Nanobody substitutions at the interface with ImpC

Target, protein ImpC from Enterobacterales (possibly one domain of it): MLRINVCFDASKKVPAKIQQALRAEIEKEILSNYERGVVSVGKGSSAEVSISGVDDDEKKVIMQKLEDIWQSDSWLP

Starting binder, a nanobody of 123 residues: EVQLVESGGGLVQPGRSLTLSCAASGFTYRITYGGWYRQAPGKQRELVAAILLTHTDYADSVKGRFTISRDNAKNSIYLQMNSLRPEDTALYYCAIEKGFLGVGEDGEEYDYWGQGTQVTVSS

Predicted complex (target, then binder):
Amino acid sequence: MLRINVCFDASKKVPAKIQQALRAEIEKEILSNYERGVVSVGKGSSAEVSISGVDDDEKKVIMQKLEDIWQSDSWLP
Amino acid sequence: EVQLVESGGGLVQPGRSLTLSCAASGFTYRITYGGWYRQAPGKQRELVAAILLTHTDYADSVKGRFTISRDNAKNSIYLQMNSLRPEDTALYYCAIEKGFLGVGEDGEEYDYWGQGTQVTVSS
Repeated sequence: MLRINVCFDASKKVPAKIQQALRAEIEKEILSNYERGVVSVGKGSSAEVSISGVDDDEKKVIMQKLEDIWQSDSWLP
Repeated sequence: EVQLVESGGGLVQPGRSLTLSCAASGFTYRITYGGWYRQAPGKQRELVAAILLTHTDYADSVKGRFTISRDNAKNSIYLQMNSLRPEDTALYYCAIEKGFLGVGEDGEEYDYWGQGTQVTVSS
């Protein structure tokens, strides 16, 4: 089962609606390719991204997709 | 090679305005995070203004006087500084982040810094 955890740095004060929009975009663009997957988007003491439940080659593919989402502005509210 | 080049600093009288520019030459990504920092002699570096995605934040000492902006068509961030005071005197640096959330694989830092531009506010 694919798991993607995204943690914003709380000191950057990212609005909840941006966090919710990122979660929705990850679900649409990444999780839709997997039978089972979950994503969480939240905030904490430091920025963090973790990907589990897949092998290292697939982690690299998913990281590239996350970067592609990050570089676009179509998902921003 | 990515190089951040600040410009727009100088010597100005109190109450005047300056616009700082930071051009990220060689940066092939859209700027998602950009920040302006300053350091006065004998003081620690402090964040002045930041823009992340569509969100901006400011140090309390500059709120209402400074405005950060970004122009991704020019790979640049800007700091409009109005109503300048002697205590704004400092070396001003820009920084931008690369990668998703500025996080690199294996803990590598994915941020770039400029050399700084001096702002001096004096009568």

The site centers on target Trp70, which all three binder CDR loops touch. Around it lie nonpolar target residues, including Val6, Phe8, Leu22, Val49, Leu66, Trp75 and Leu76. Target Gln71 and Asp73 form a polar edge facing CDR1, while target Lys12 and Lys13 pair with binder Glu97 and Asp57, respectively. Numbering is sequential along each chain and follows no antibody scheme.

All structures and effects on binding described here are computed, not measured. Each design applies its substitutions to the running best, initially the starting binder.

Design 1. Against the target, the R30S/L101F form is predicted to perform worse than the running best. Binder Arg30 in CDR1 originally hydrogen-bonds to target Gln71 and forms a salt bridge with Asp73, while Leu101 in CDR3 lies against target Phe8 and Trp70. Serine lacks the charge and phenylalanine needs more room, but the variant cannot be placed reliably on the target, so the cause stays open.

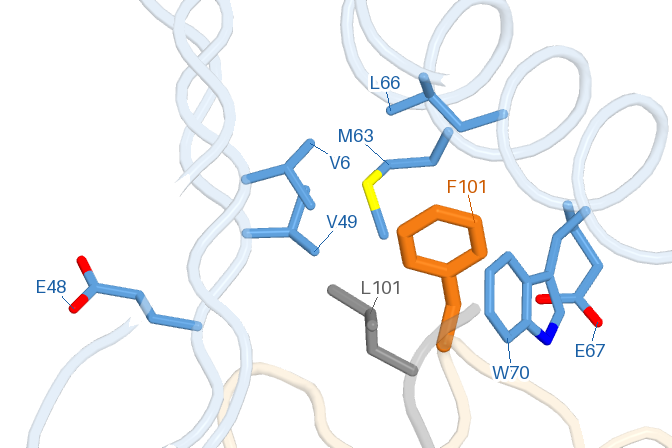
L101F near target Val49, Leu66 and Trp70, with the old side chain gray, the new one orange and target residues blue. Each close-up shows one of several predicted models, with close polar atoms joined by dashes; the text counts only contacts that most of the models share.

Design 2. The computed effect of R30K/D111L on binding is favorable. Binder Lys30 reproduces arginine's contacts with target Gln71 and Asp73, and CDR3 position 111 has no lasting contact as either aspartate or leucine. Binder Val103 gains packing against target Val49, but the contacts offer no clear explanation at either substituted position. This design becomes the running best.

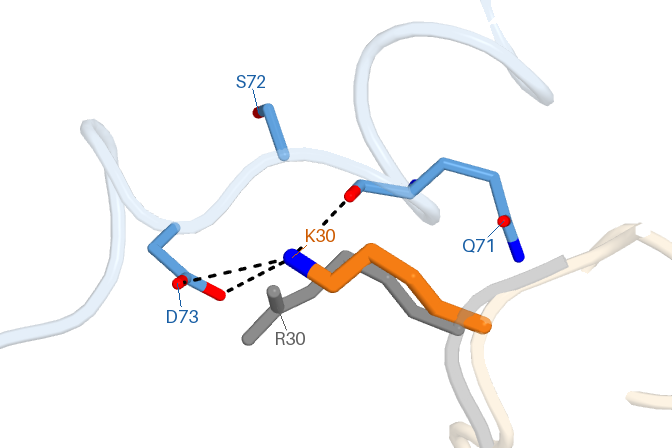
R30K beside target Gln71, Ser72 and Asp73.

Design 3. K30R/L52I appears detrimental to modelled binding. The restored binder Arg30 stays against target Gln71 but lacks the Asp73 salt bridge and the hydrogen bond to the Gln71 backbone. In CDR2, Ile52 keeps target Val14 and Trp70 and loses Lys12. Since arginine can reach Asp73 in the starting binder, isoleucine's different branching may be disturbing the fit. Neither substitution is kept.

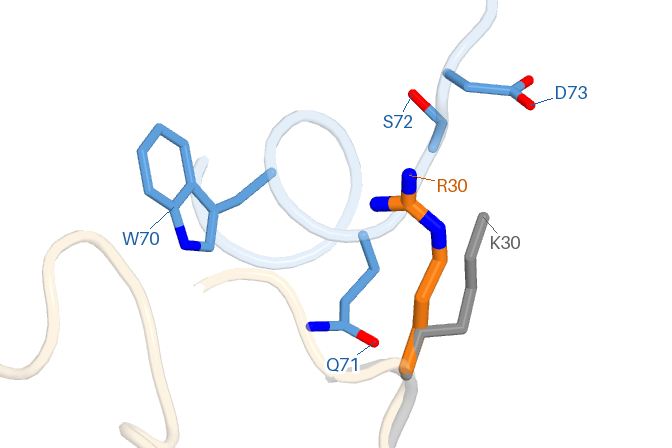
K30R with target Trp70, Gln71 and Asp73.

Design 4. H55L/E109K in the binder is expected to raise affinity for the target. In CDR2, Leu55 gives up histidine's hydrogen bond to the target Lys13 backbone, keeps Pro15 and reaches Ile18, a nonpolar pair that suits leucine. In CDR3, Lys109 grazes target Ser46 and Ala47, where glutamate has no stable contact. Binder Glu105 also gains a salt bridge to target Lys59, and binder Val103 meets target Glu48. Either substitution could be responsible, and both enter the running best.

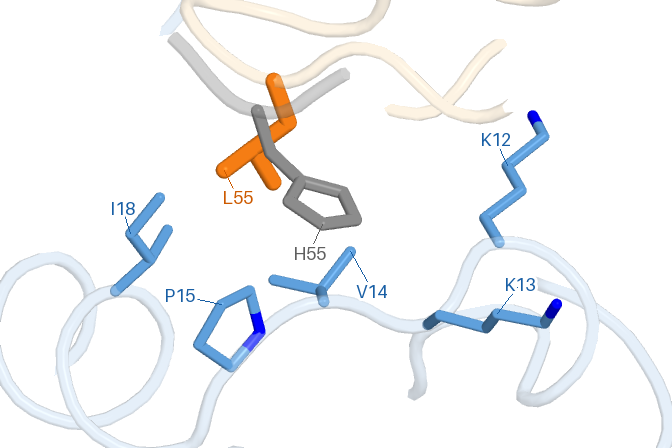
H55L beside target Lys13, Pro15 and Ile18.

Design 5. The L53F/G99L form is predicted to perform far worse than the running best. Phe53 in CDR2 meets the same target residues as leucine: Trp70, Trp75 and Leu76. Leu99 in CDR3 rests on target Glu67 and loses glycine's backbone hydrogen bond to Trp70. Further along that loop, Val103 and Glu105 lose packing, which suggests that added bulk displaces CDR3. The pair is discarded.

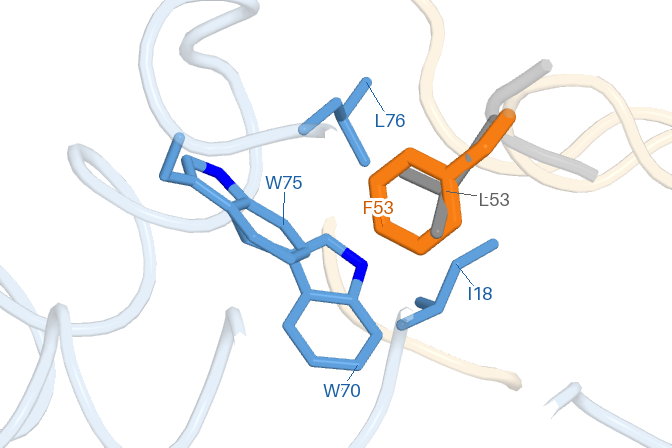
L53F among target Ile18, Trp70, Trp75 and Leu76.

Design 6. For Y29R/K30R, the computed effect on binding is about neutral. In CDR1, Arg29 keeps tyrosine's contact with target Gln71 and adds packing on Glu67 and a salt bridge to Asp68. Binder Arg30 pairs with target Asp73, which Lys30 no longer does in the running best. Target Trp70 exchanges its hydrogen bond with binder Gly99 for one with Thr32. The new ion pairs may only repay the cost of shedding water, and the running best stands.

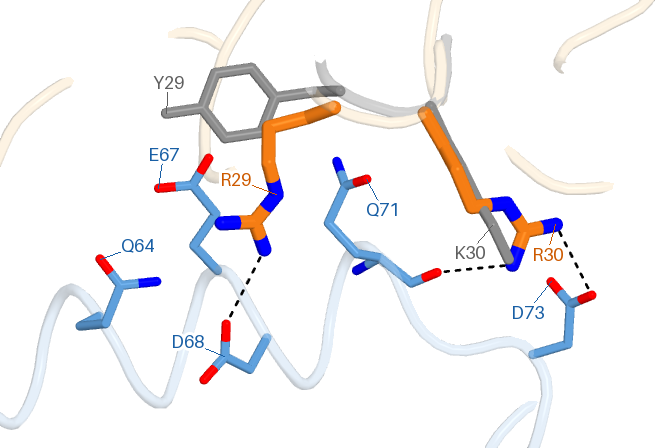
Y29R/K30R with target Glu67, Asp68, Gln71 and Asp73.

Design 7. Y29G/K109E appears detrimental to predicted binding. Binder Gly29 retains only a trace of tyrosine's contact with target Gln71, and Glu109 loses lysine's light touch on target Ser46 and Ala47. The hydrogen bond to target Trp70 again passes from binder Gly99 to Thr32. Lost packing or reversed charge could account for the decline, and the design is set aside.

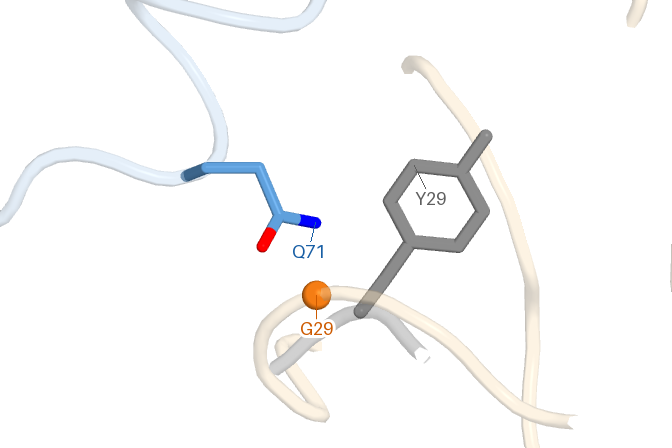
Y29G next to target Gln71.

Design 8. K30R/L55H is expected to lower affinity for the target. Binder Arg30 bridges to target Asp73, and binder His55 recovers its hydrogen bond to the target Lys13 backbone while losing Ile18. CDR3 also lets go of target Glu48 and Lys59. Read with design 4, this suggests that nonpolar packing at position 55 is worth more than the hydrogen bond. Lys30 and Leu55 stay.

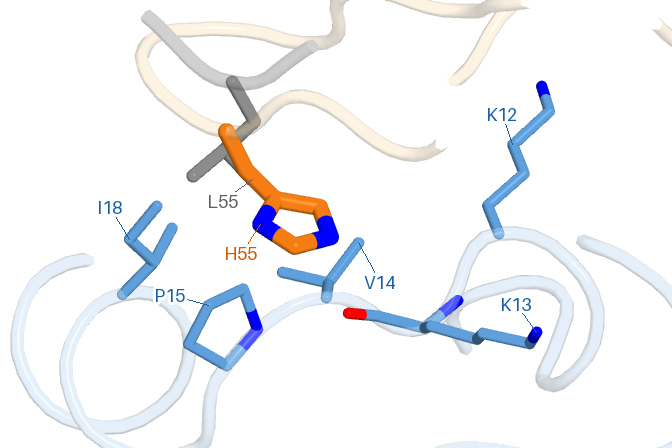
L55H beside target Lys13, Pro15 and Ile18.

Design 9. Against the target, the K30R/L53G form is modelled as far worse than the running best. No dependable arrangement of the complex emerges, so its contacts are unknown. Glycine removes the binder side chain that covers target Trp70, Trp75 and Leu76. Because Arg30 is tolerated in design 6, losing Leu53 is the likelier cause. Neither change is retained.

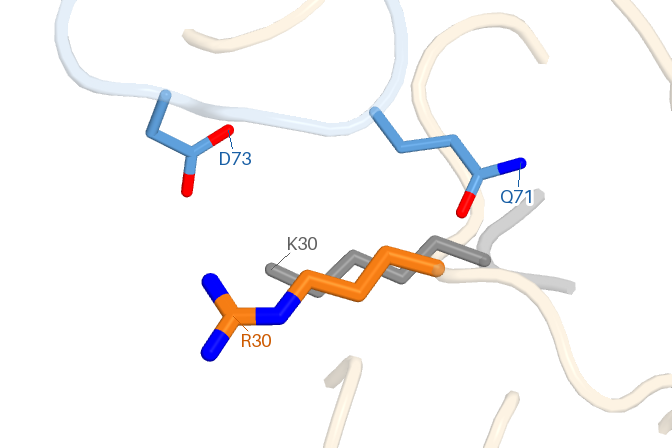
K30R near target Gln71 and Asp73.

Design 10. The predicted effect of L55A/D57R on binding is strongly unfavorable. Binder Ala55 touches target Pro15 but falls short of Ile18. In the same loop, Arg57 trades aspartate's salt bridge with target Lys13 for packing on Ser11 and Lys12 and a hydrogen bond to the Ser11 backbone. A positive charge beside two lysines is plausibly costly, and CDR3 loses packing too. The running best is unchanged.

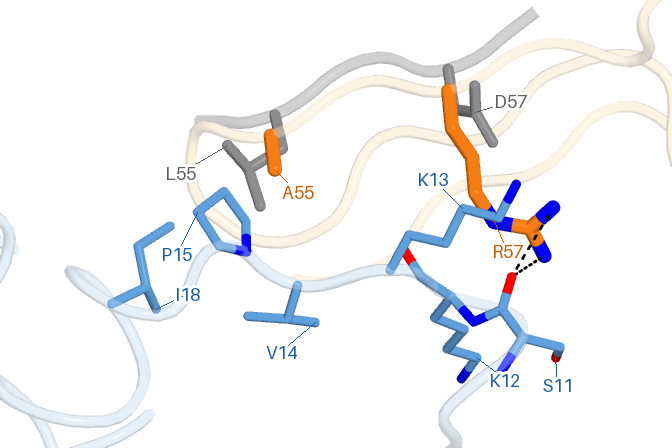
L55A/D57R with target Ser11, Lys12, Lys13, Pro15 and Ile18.

Design 11. T32M/D57W appears detrimental to computed binding. Met32 in CDR1 keeps threonine's packing on target Trp70 and adds Gln71, but binder Trp57 only brushes target Lys13 and cannot form a salt bridge. The bridge from binder Glu105 to target Lys59 also disappears. These losses seem to outweigh a new hydrogen bond from binder Lys109 to the target Ala47 backbone, and the pair is dropped.

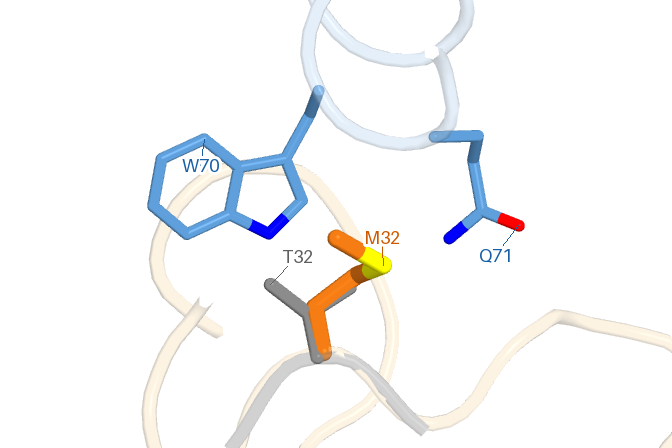
T32M beside target Trp70 and Gln71.

Design 12. K30L/L53M in the binder is expected to lower affinity sharply. Leu30 still touches target Gln71 but loses the backbone hydrogen bond, while Met53 keeps leucine's target partners. Binder Tyr29 and Leu52 lose their packing on target Gln71 and Lys12, respectively. A shifted CDR1 or the greater flexibility of methionine could be at fault. Neither is carried forward.

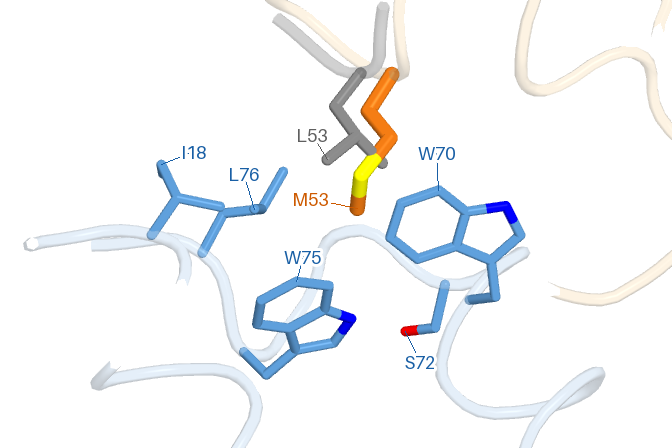
L53M among target Trp70, Trp75 and Leu76.

Design 13. The F100T/V103I form is predicted to perform far worse than the running best. In CDR3, Phe100 normally sits among target Val6, Leu22, Val49, Leu66 and Trp70, and Val103 lies along target Ala47, Glu48 and Val49. Small, polar threonine probably cannot fill the phenylalanine's pocket, although the modelled complex is too uncertain to show this or to clear isoleucine. Both original residues remain.

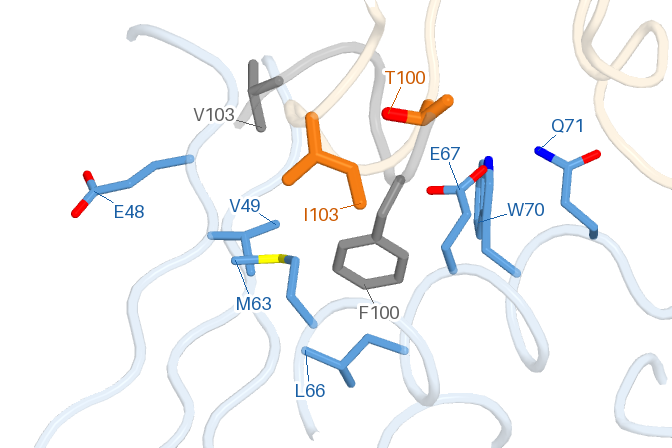
F100T/V103I with target Glu48, Val49, Leu66 and Trp70.

Design 14. For L53K/V103M, the computed effect on binding is strongly unfavorable. Binder Lys53 keeps leucine's neighbors and adds a salt bridge to target Asp73 and hydrogen bonds to the Trp70 and Ser72 backbones. Binder Met103 retains only target Glu48, and binder Glu105 parts from target Lys59. The added polar bonds may fail to offset a charge placed by a hydrophobic patch and a looser CDR3. The design is not kept.

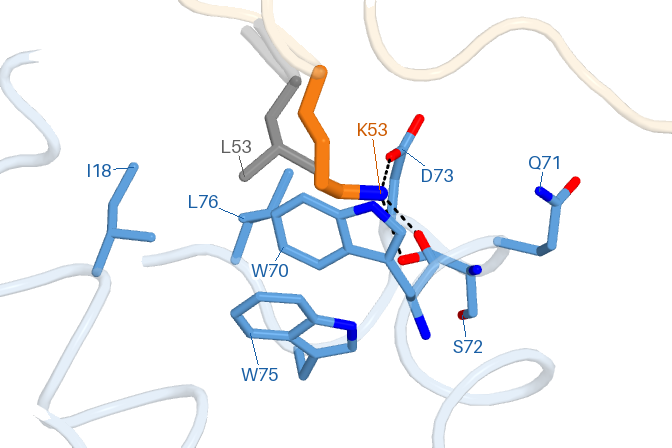
L53K with target Trp70, Ser72, Asp73, Trp75 and Leu76.

Design 15. L55V/E97D appears highly detrimental to modelled binding. Each substitution preserves chemical character but shortens a side chain. Binder Leu55 ordinarily reaches target Pro15 and Ile18, and Glu97 in CDR3 pairs with target Lys12. Reach may matter at either position, but no trustworthy structure is available to tell. The longer residues stay.

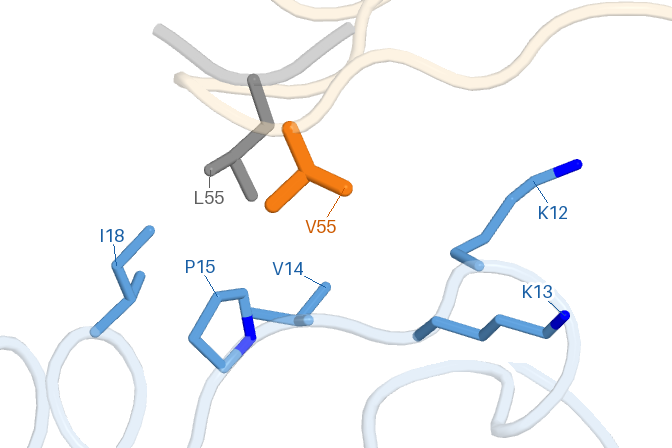
L55V near target Val14, Pro15 and Ile18.

Design 16. G99A/G104Y is expected to reduce affinity greatly. Binder Ala99 loses the backbone hydrogen bond to target Trp70 and only skims that residue and Glu67. Binder Tyr104 exchanges glycine's faint contact with target Val49 for an equally faint one with Met63. Binder Phe100, Val103 and Glu105 each lose some packing. Glycine permits tight turns, so one or both substitutions may distort CDR3. Both glycines are retained.

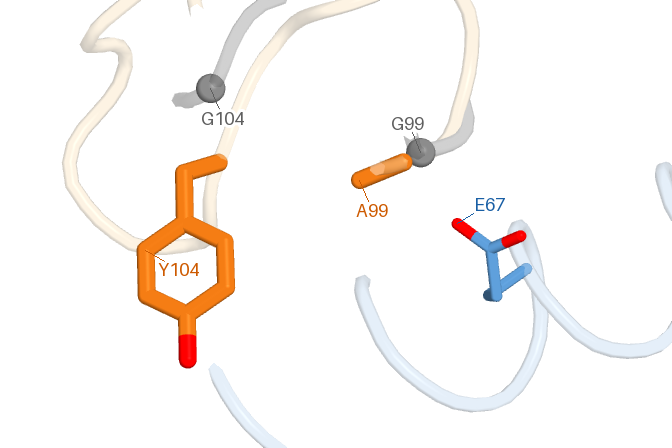
G99A/G104Y with target Glu67.

Design 17. Against the target, the F100G/G104F form is predicted to perform far worse than the running best. It removes the binder ring from the pocket beside target Trp70 and adds one where glycine scarcely meets target Val49. The binder's placement is unresolved, but as in design 13, an emptied pocket is a reasonable inference. The running best holds.

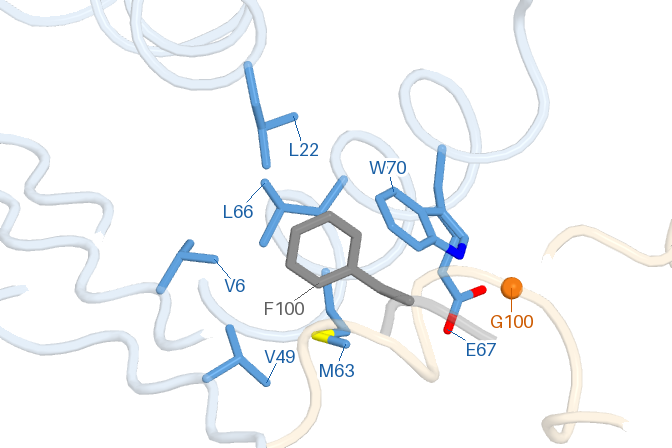
F100G, overlaid on the earlier design's pose, among target Val6, Leu22, Val49, Leu66 and Trp70.

Design 18. The predicted effect of Y29G/E105F on binding is favorable. Phe105 in CDR3 gives up the salt bridge to target Lys59 and packs against Ile51, Lys59, Lys60 and Met63, where nonpolar side chains and the hydrocarbon stems of lysines can accommodate a ring. Binder Gly29 hardly touches target Gln71, and binder Thr32 takes over from Gly99 in hydrogen bonding to target Trp70. The new packing is a plausible source of the gain, although neither substitution is tested alone. Both are kept.

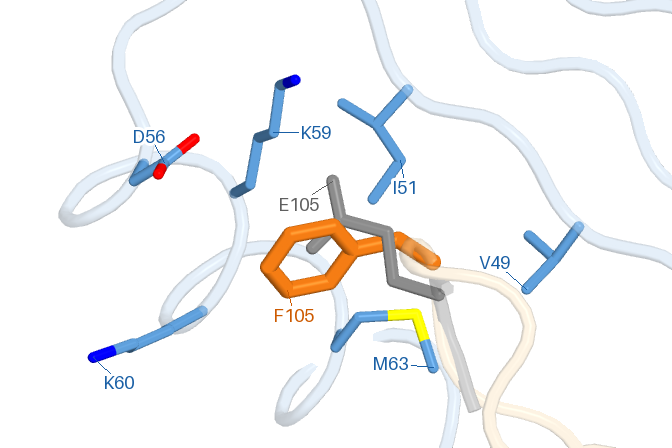
E105F among target Ile51, Lys59, Lys60 and Met63.

The best design overall is design 18, which carries Y29G/R30K/H55L/E105F/E109K/D111L and is predicted to bind far better than the starting nanobody.

Final sequence: EVQLVESGGGLVQPGRSLTLSCAASGFTGKITYGGWYRQAPGKQRELVAAILLTLTDYADSVKGRFTISRDNAKNSIYLQMNSLRPEDTALYYCAIEKGFLGVGFDGEKYLYWGQGTQVTVSS

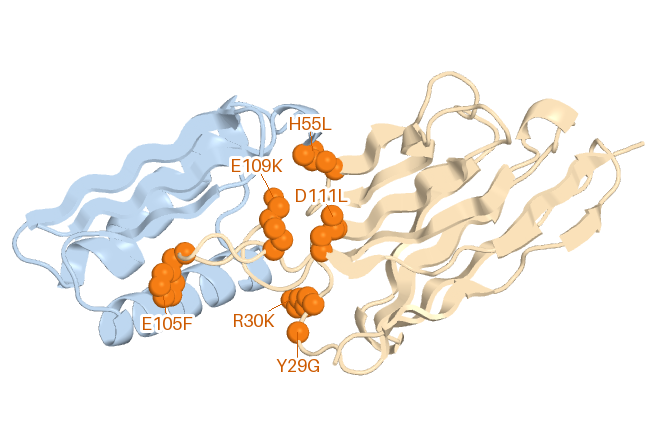
The whole final complex, with the target pale blue, the binder pale orange and side chains that differ from the start as orange spheres.

The predictions favor a binder that surrounds target Trp70 with closely fitted nonpolar side chains: phenylalanine at binder position 100, leucines at 52, 53 and 101, and valine at 103. They also favor extending that surface with Leu55 against target Pro15 and Ile18, and with Phe105 against the target patch around Ile51 and Met63. At the margins, the preferred designs keep binder Asp57 and Glu97 opposite target Lys13 and Lys12, with Thr32 and Lys30 hydrogen-bonded to target Trp70 and Gln71, respectively.

Designs fare poorly in the predictions when they shrink binder Phe100 or Leu55, replace Leu53, alter the acids at 57 and 97, or put side chains on Gly99 and Gly104. Because the substitutions come in pairs, each of these preferences is an inference. Extra salt bridges and hydrogen bonds bring no dependable gain in predicted binding, which seems to depend more on hydrophobic residues of the proper size and shape.